# Mutants of a minibinder against a cupin type-2 domain-containing protein

The target was a cupin type-2 domain-containing protein from Pseudomonadota.

Target sequence: MEPITLPPNGNAPVIRETEESVAPRGVHLYLHHFSGKLVNAPIQSSRFTIDPDCATDEDRHAVNEIWFISGGDLDVFYDGTWHAVKNGDSLYFAPWRPHLARNTGTAQVQVFSVWWA

Starting binder sequence: NNSNSWFSRREQQLMLKYLRERVAAEHGGLSPAEVRRRAREAYEAMPWQQRQMLLPEAEAAERARQ

The predicted pose of the binder on its target:
């Protein structure tokens, strides 16, 4: 079996985060910029953290979104119902369905979010 | 009441203006009403994190118009 010959790759694999302003208070957003790393960027992502006793504002949007939860537990509102969410869980938010998260715990919780059309 | 205020009214208007400019540039021949409608739809389609990516671009575009 002959090995696959690949063209030279001039791009390092690392996508550095950029910190952005926080709104609302106690939610800290870190953006990922895939431009220049992928010819076609089929997804977008960010990381955000929620301090103890803080919450995101409610959001809804046309794109699909998944959250990956680490560092603690959250209460997540989705489409009219609150859900208890544990460290390590994932959440899928369908288009236009309202959602938000509350951190009622004692540790900062980290969320890695991915969204796509 | 807008309890989901990730952005000030000014910031929202800047982003909407920027999106209207992009829609008009990408889709020639649209009426002003259709440009506004598509820009509003694009804005409302985005999660808050994506709008945070858009805001610096909208601000830079506004400065360039000055």
């Amino acid at each position: 079996m002959e090995p696959i010959t690949l063209p030279p790759n001039g791009n390092a694999p690392v996508i550095r985060e950029t910190e952005e302003s926080v709104a609302p208070r106690g939610v800290h957003l870190y953006l990922h910029h895939f431009s220049g790393k992928l010819v076609n960027a089929p997804i977008q992502s960010s990381r955000f953290t929620i301090d103890p006793d803080c919450a995101t504002d409610e959001d809804r949007h046309a794109v699909n979104e998944i959250w990956f939860i680490s560092g603690g537990d959250l209460d997540v509102f989705y489409d009219g119902t609150w859900h208890a969410v544990k460290n390590g869980d994932s959440l899928y938010f369908a288009p236009w369905r309202p959602h938000l998260a509350r951190n009622t715990g004692t540790a900062q919780v980290q969320v890695f979010s991915v969204w796509w059309a | 009441n807008n309890s989901n205020s990730w952005f000030s009214r000014r910031e929202q208007q800047l982003m909407l203006k920027y999106l209207r400019e992009r829609v008009a540039a990408e889709h020639g021949g649209l009426s002003p009403a259709e440009v506004r409608r598509r820009a509003r739809e694009a804005y409302e389609a985005m999660p808050w994190q994506q709008r945070q990516m858009l805001l610096p671009e909208a601000e830079a575009a506004e400065r360039a118009r000055q």

All structures and binding effects described here were computational predictions, not measurements.

## S5G

Under S5G, the predicted interface became neither stronger nor weaker, and the starting design remained the parent. Binder loop residue Ser5 hydrogen-bonded to target Asp57 through its backbone, a bond that glycine preserved without a side chain.

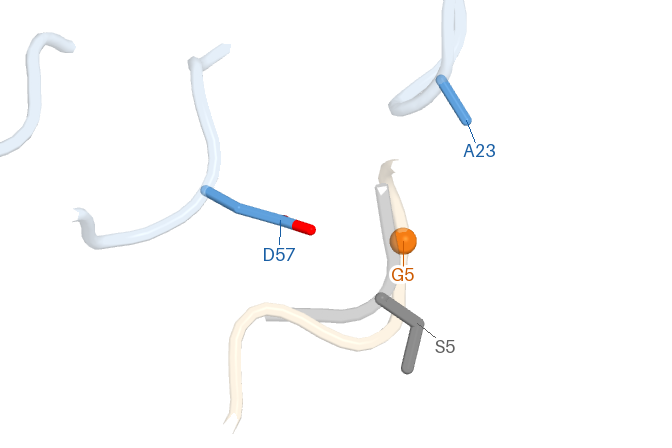
S5G near target Ala23 and Asp57, with the old side chain gray, the new one orange and target residues blue. Throughout, dashed lines are the polar contacts of just the one model drawn; only those that persist from model to model count as bonds in the text.

## W48Y

The binder bearing W48Y was predicted to bind worse than the parent. In binder helix 3, Trp48 lay against target Val27, Leu29, Phe48 and Asp59. Tyrosine retained only the Leu29 contact and a backbone hydrogen bond to Asp59, suggesting that its hydroxyl suited this largely hydrophobic pocket poorly.

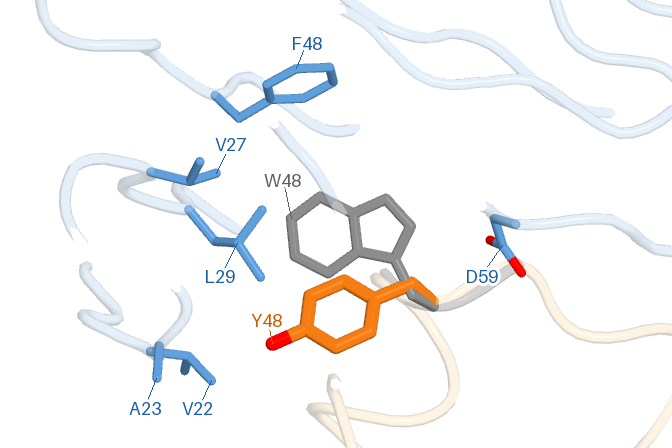
W48Y with target Val27, Leu29, Phe48 and Asp59.

## W48N and Q49W

The W48N/Q49W mutant was a worse predicted binder than the parent and could not be placed reliably on the target. Binder Gln49 had hydrogen-bonded to target Glu65 and Ser113. Losing these bonds or the neighboring aromatic ring could have accounted for the decline.

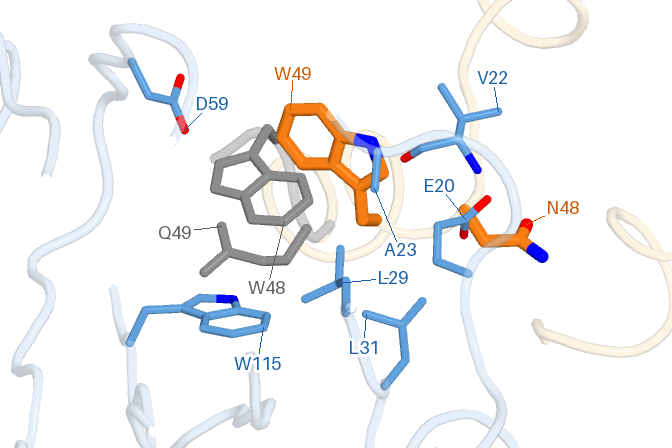
W48N and Q49W near target Leu29, Asp59 and Trp115.

## Q50F

Following Q50F, the binder was expected to bind less tightly. Gln50, in binder helix 3, had both packed against and hydrogen-bonded to target Trp115. A phenyl ring cannot replace an amide's hydrogen bonds, a plausible cause, although the mutant's binding mode was uncertain.

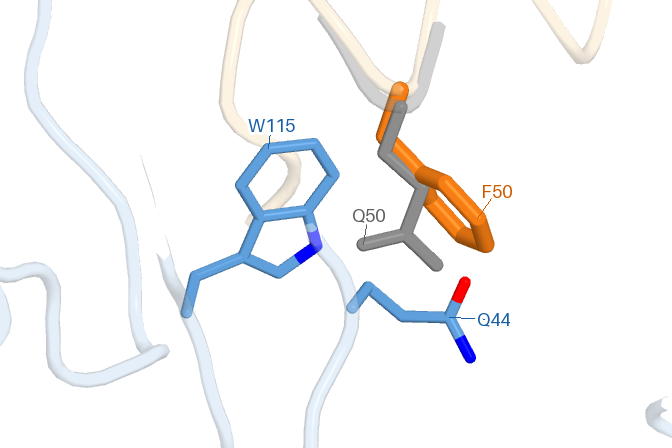
Q50F beside target Gln44 and Trp115.

## W6L and Q50F

The binder was altered by W6L and Q50F, which loosened its predicted grip. Binder loop residue Trp6 had contacted target Ala23, Pro24, Val27, Thr56 and Asp57. No dependable complex emerged, but Q50F alone had behaved likewise, leaving the effect of leucine unresolved.

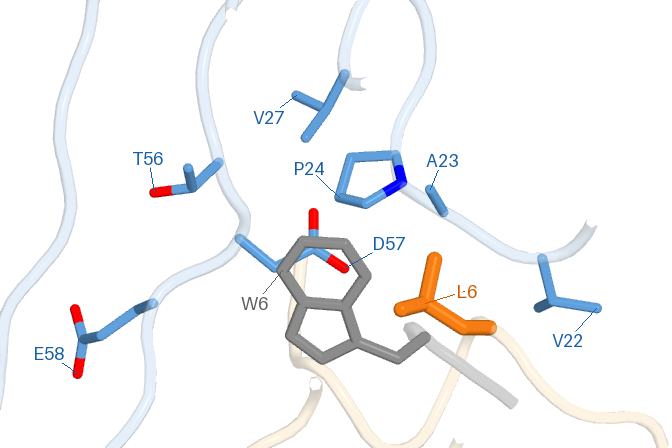
W6L with target Ala23, Pro24, Val27, Thr56 and Asp57.

## W6G and M53F

Under W6G and M53F, the predicted interface became far stronger, and this mutant became the parent. Binder Gly6 only grazed target Asp57. In helix 3, binder Phe53 met target Thr18 and Leu31, whereas methionine had met Leu31 and Trp115.

Binder Ser5 and Gln50 gained hydrogen bonds to target Asp59 and Gln44, respectively, and the backbone bond to target Ala62 shifted from binder Ala45 to Glu44. Removing the bulky tryptophan may have let the loop settle differently, but neither mutation was tested alone.

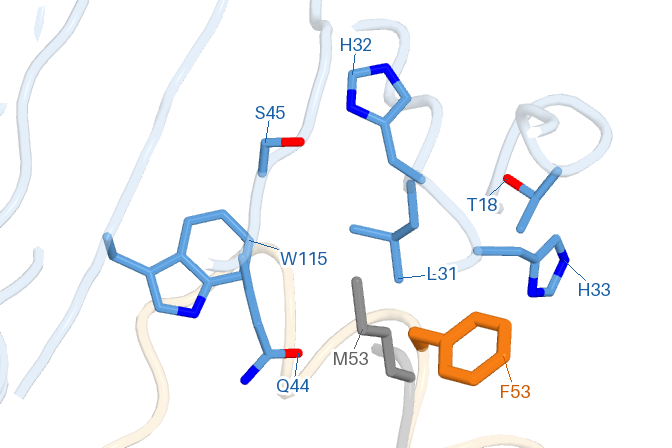
M53F with target Thr18, Leu31 and Trp115.

## S5N

The binder bearing S5N adhered far worse than the parent in the predictions. Binder Ser5 had paired with the backbone of target Glu58 and hydrogen-bonded to Asp59, whereas asparagine engaged Asp57 instead. Binder Glu44 lost target Ala62 and Trp96, and binder Trp48 lost target Phe48. The larger side chain apparently displaced the loop, at a cost that new contacts elsewhere did not offset.

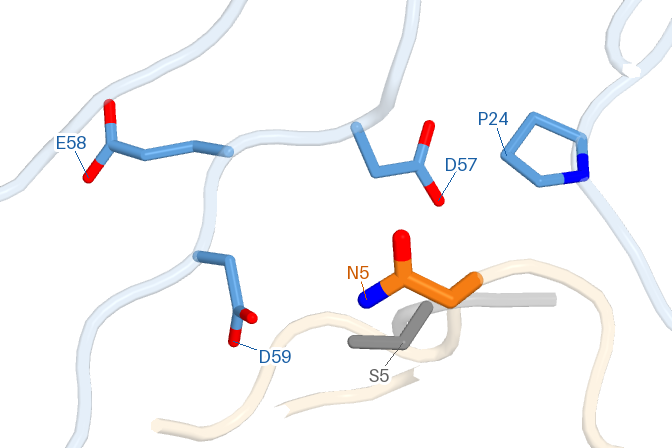
S5N near target Asp57, Glu58 and Asp59, with the parent superimposed on the new pose.

## W48F

The W48F mutant was a better predicted binder than the parent and replaced it. Binder Phe48 preserved tryptophan's contacts with target Val27, Leu29, Phe48 and Asp59, while binder Gln49 gained a hydrogen bond to target Ser46. Unlike tyrosine earlier, this wholly nonpolar ring seemed to fit the pocket well.

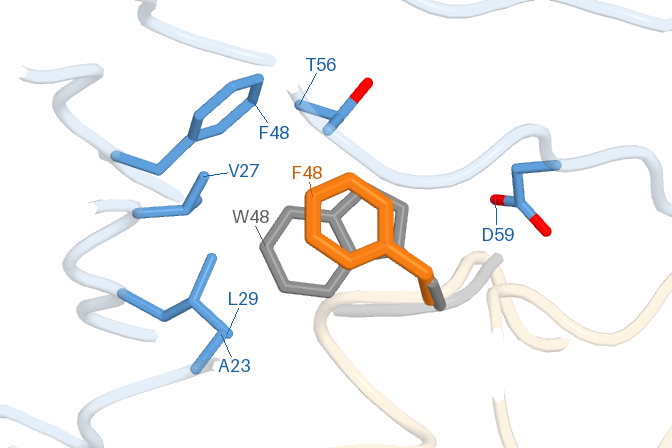
W48F among target Val27, Leu29, Phe48 and Asp59.

## E44D

Following E44D, the binder was expected to bind about as tightly as the parent, which was retained. In binder helix 2, either residue rested against target Trp96 and bonded to the Ala62 backbone. That bond used only main-chain atoms, perhaps explaining why a shorter side chain was tolerated.

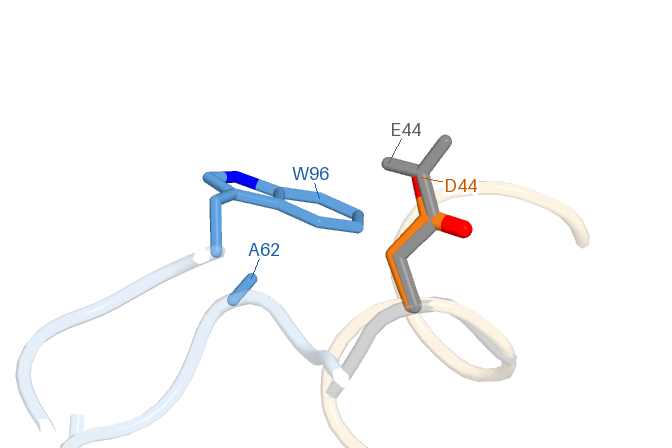
E44D beside target Ala62 and Trp96.

## F48Y and F53H

The binder was altered by F48Y and F53H. Its predicted grip was thereby greatly loosened, and its placement became uncertain. Both binder phenylalanines had touched target Leu29 and nearby hydrophobic residues. More polar rings probably suited that surface poorly, although their separate effects were unknown.

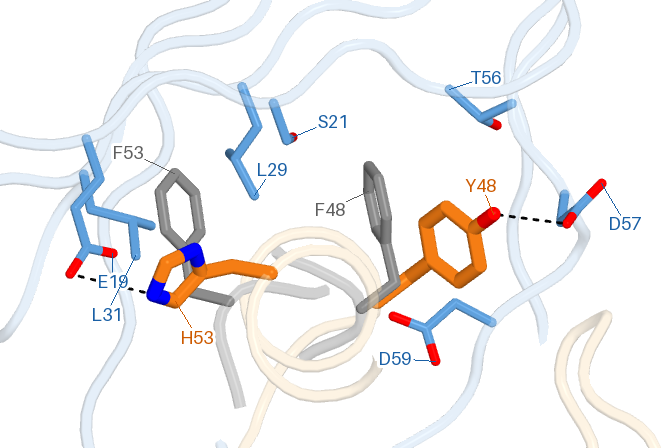
F48Y and F53H near target Leu29, Leu31 and Asp59.

## S3T, P47S, Q52Y and F53V

Under S3T, P47S, Q52Y and F53V, the predicted interface became far weaker. Binder Ser3 had scarcely reached the target, but Pro47 had nestled against target His61, Val63 and Trp115, and binder Gln52 and Phe53 had shared target Leu29. Disrupted packing was plausible, but with simultaneous changes and no trustworthy complex, no single cause could be assigned.

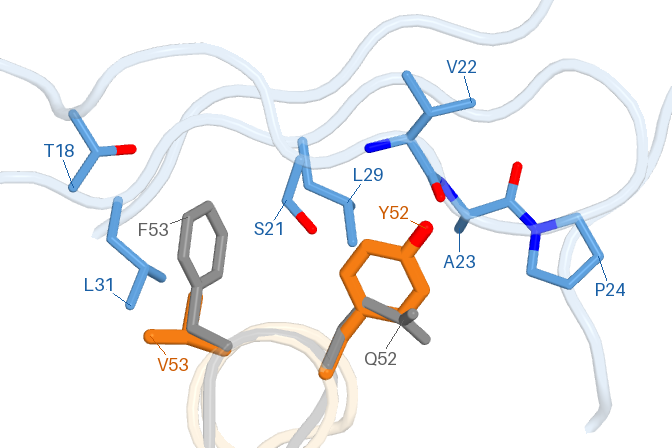
Q52Y and F53V near target Ala23, Leu29 and Leu31, with the mutant superimposed on the parent's pose.

## S5G, V35I, E44D and F48W

The binder bearing S5G, V35I, E44D and F48W was predicted to bind better than the parent, and all four mutations were carried forward. Binder Gly5 bonded to target Glu58 and Asp59 through its backbone, while binder Ser3 and Asn4 gained hydrogen bonds to Glu58. Binder Asp44 and Trp48 kept their predecessors' contacts, and position 35 in helix 2 still made no steady contact.

Closer loop pairing offered a possible explanation. However, S5G and E44D had each been neutral in earlier parents, and F48W reversed a favorable mutation, so the gain could be attributed only to the combination.

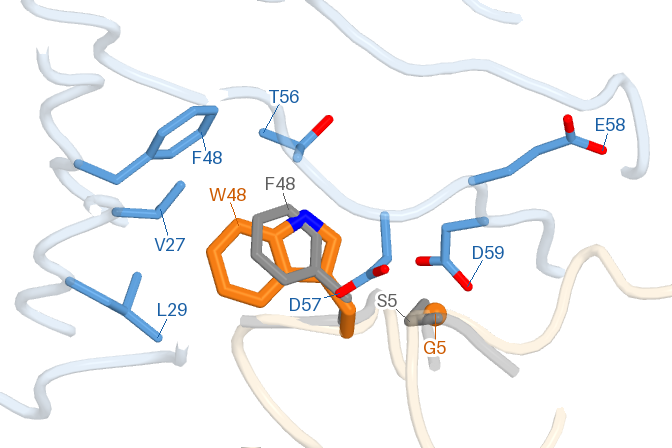
F48W and S5G with target Val27, Leu29, Phe48, Glu58 and Asp59.

## N1K, N4K, W48H and F53S

The N1K/N4K/W48H/F53S mutant was a far worse predicted binder than the parent. Binder Lys1, like asparagine, made no lasting contact, and Lys4 lost the backbone bond to target Glu58. Binder His48 engaged target Asp57 and Asp59 but left Val27, Leu29 and Phe48, while binder Ser53 touched only target Glu20 and Leu31. Reduced hydrophobic packing and loop pairing may both have contributed.

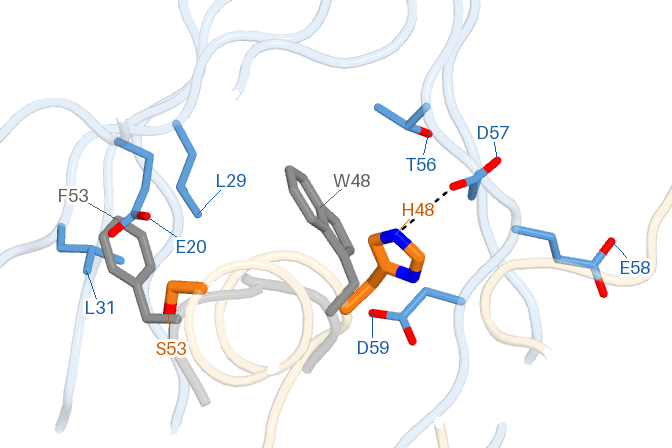
W48H and F53S with target Glu20, Leu31, Asp57 and Asp59.

## S3Y and W48V

Following S3Y and W48V, the binder was expected to bind much less tightly. Binder Val48 retained only target Asp59, presumably being too short to fill the pocket. Binder Tyr3 reached target Pro98 but lost serine's hydrogen bond to Glu58, and binder Asn4 and Gly5 also lost backbone bonds. Either mutation could have been responsible.

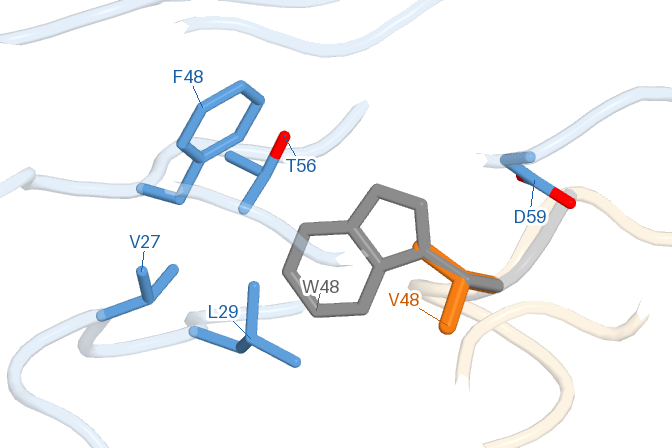
W48V with target Val27, Leu29, Phe48 and Asp59.

## F53A

The binder was altered by F53A. Its predicted grip stayed about the same, and the parent was kept. Binder Phe53 had covered target Thr18, Ser21, Leu29 and Leu31, whereas alanine merely brushed Glu20 and Leu31. The contacts did not explain this tolerance, which suggested that the ring was dispensable in this parent.

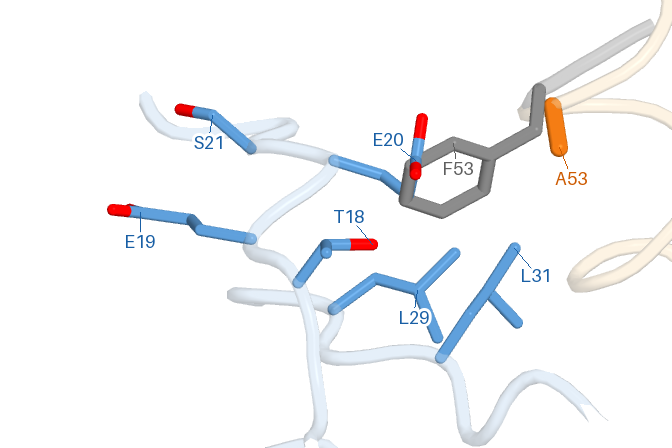
F53A near target Thr18, Glu20, Ser21, Leu29 and Leu31.

## S3L and D44Y

Under S3L and D44Y, the predicted interface became weaker. Binder Leu3 reached target Pro98 but, like tyrosine, lacked the hydrogen bond to Glu58. Binder Tyr44 preserved the contacts with target Ala62 and Trp96, although binder Pro47 lost target Val63. Either loss might have mattered.

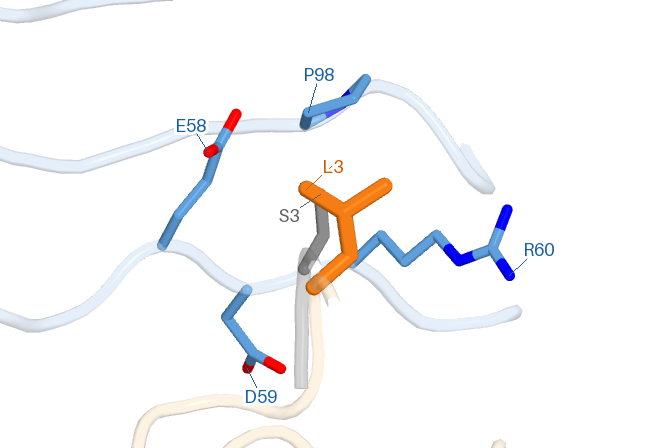
S3L with target Glu58, Asp59, Arg60 and Pro98.

## S5G, W6G, V35I, E44D and M53F combined

The best design carried these five mutations. It was predicted to bind far better than the starting design, with a confidently modelled interface.

Final binder sequence: NNSNGGFSRREQQLMLKYLRERVAAEHGGLSPAEIRRRAREAYDAMPWQQRQFLLPEAEAAERARQ

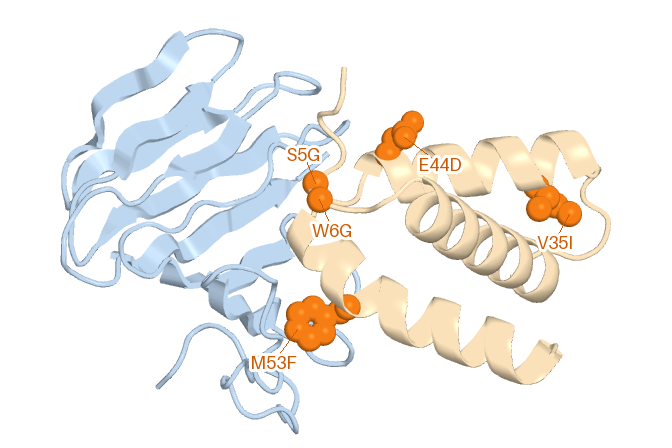
The final complex, with the target pale blue, the binder pale orange and side chains differing from the start as orange spheres.

The predictions favored tryptophan or phenylalanine at binder position 48, against target Val27, Leu29 and Phe48. Tyrosine there was unfavorable, as were combinations containing asparagine, histidine or valine. Beside this anchor, they favored keeping binder Gln50, bonded to target Gln44 and Trp115, and Gln49, bonded to target Glu65 and Ser113; mutants with aromatic replacements fared worse. Binder Pro47 packed against target His61, Val63 and Trp115, though neither it nor Gln49 was mutated alone. Binder Arg51, never varied, formed a salt bridge with target Asp59.

In the binder's N-terminal loop, the predictions favored small residues that allowed hydrogen bonding along target Glu58 and Asp59: glycine or serine rather than asparagine at position 5 and, judging from combined mutations, serine at 3 and glycine at 6. Binder position 44 accepted either acidic residue, and position 53 accepted alanine despite phenylalanine's broad contacts.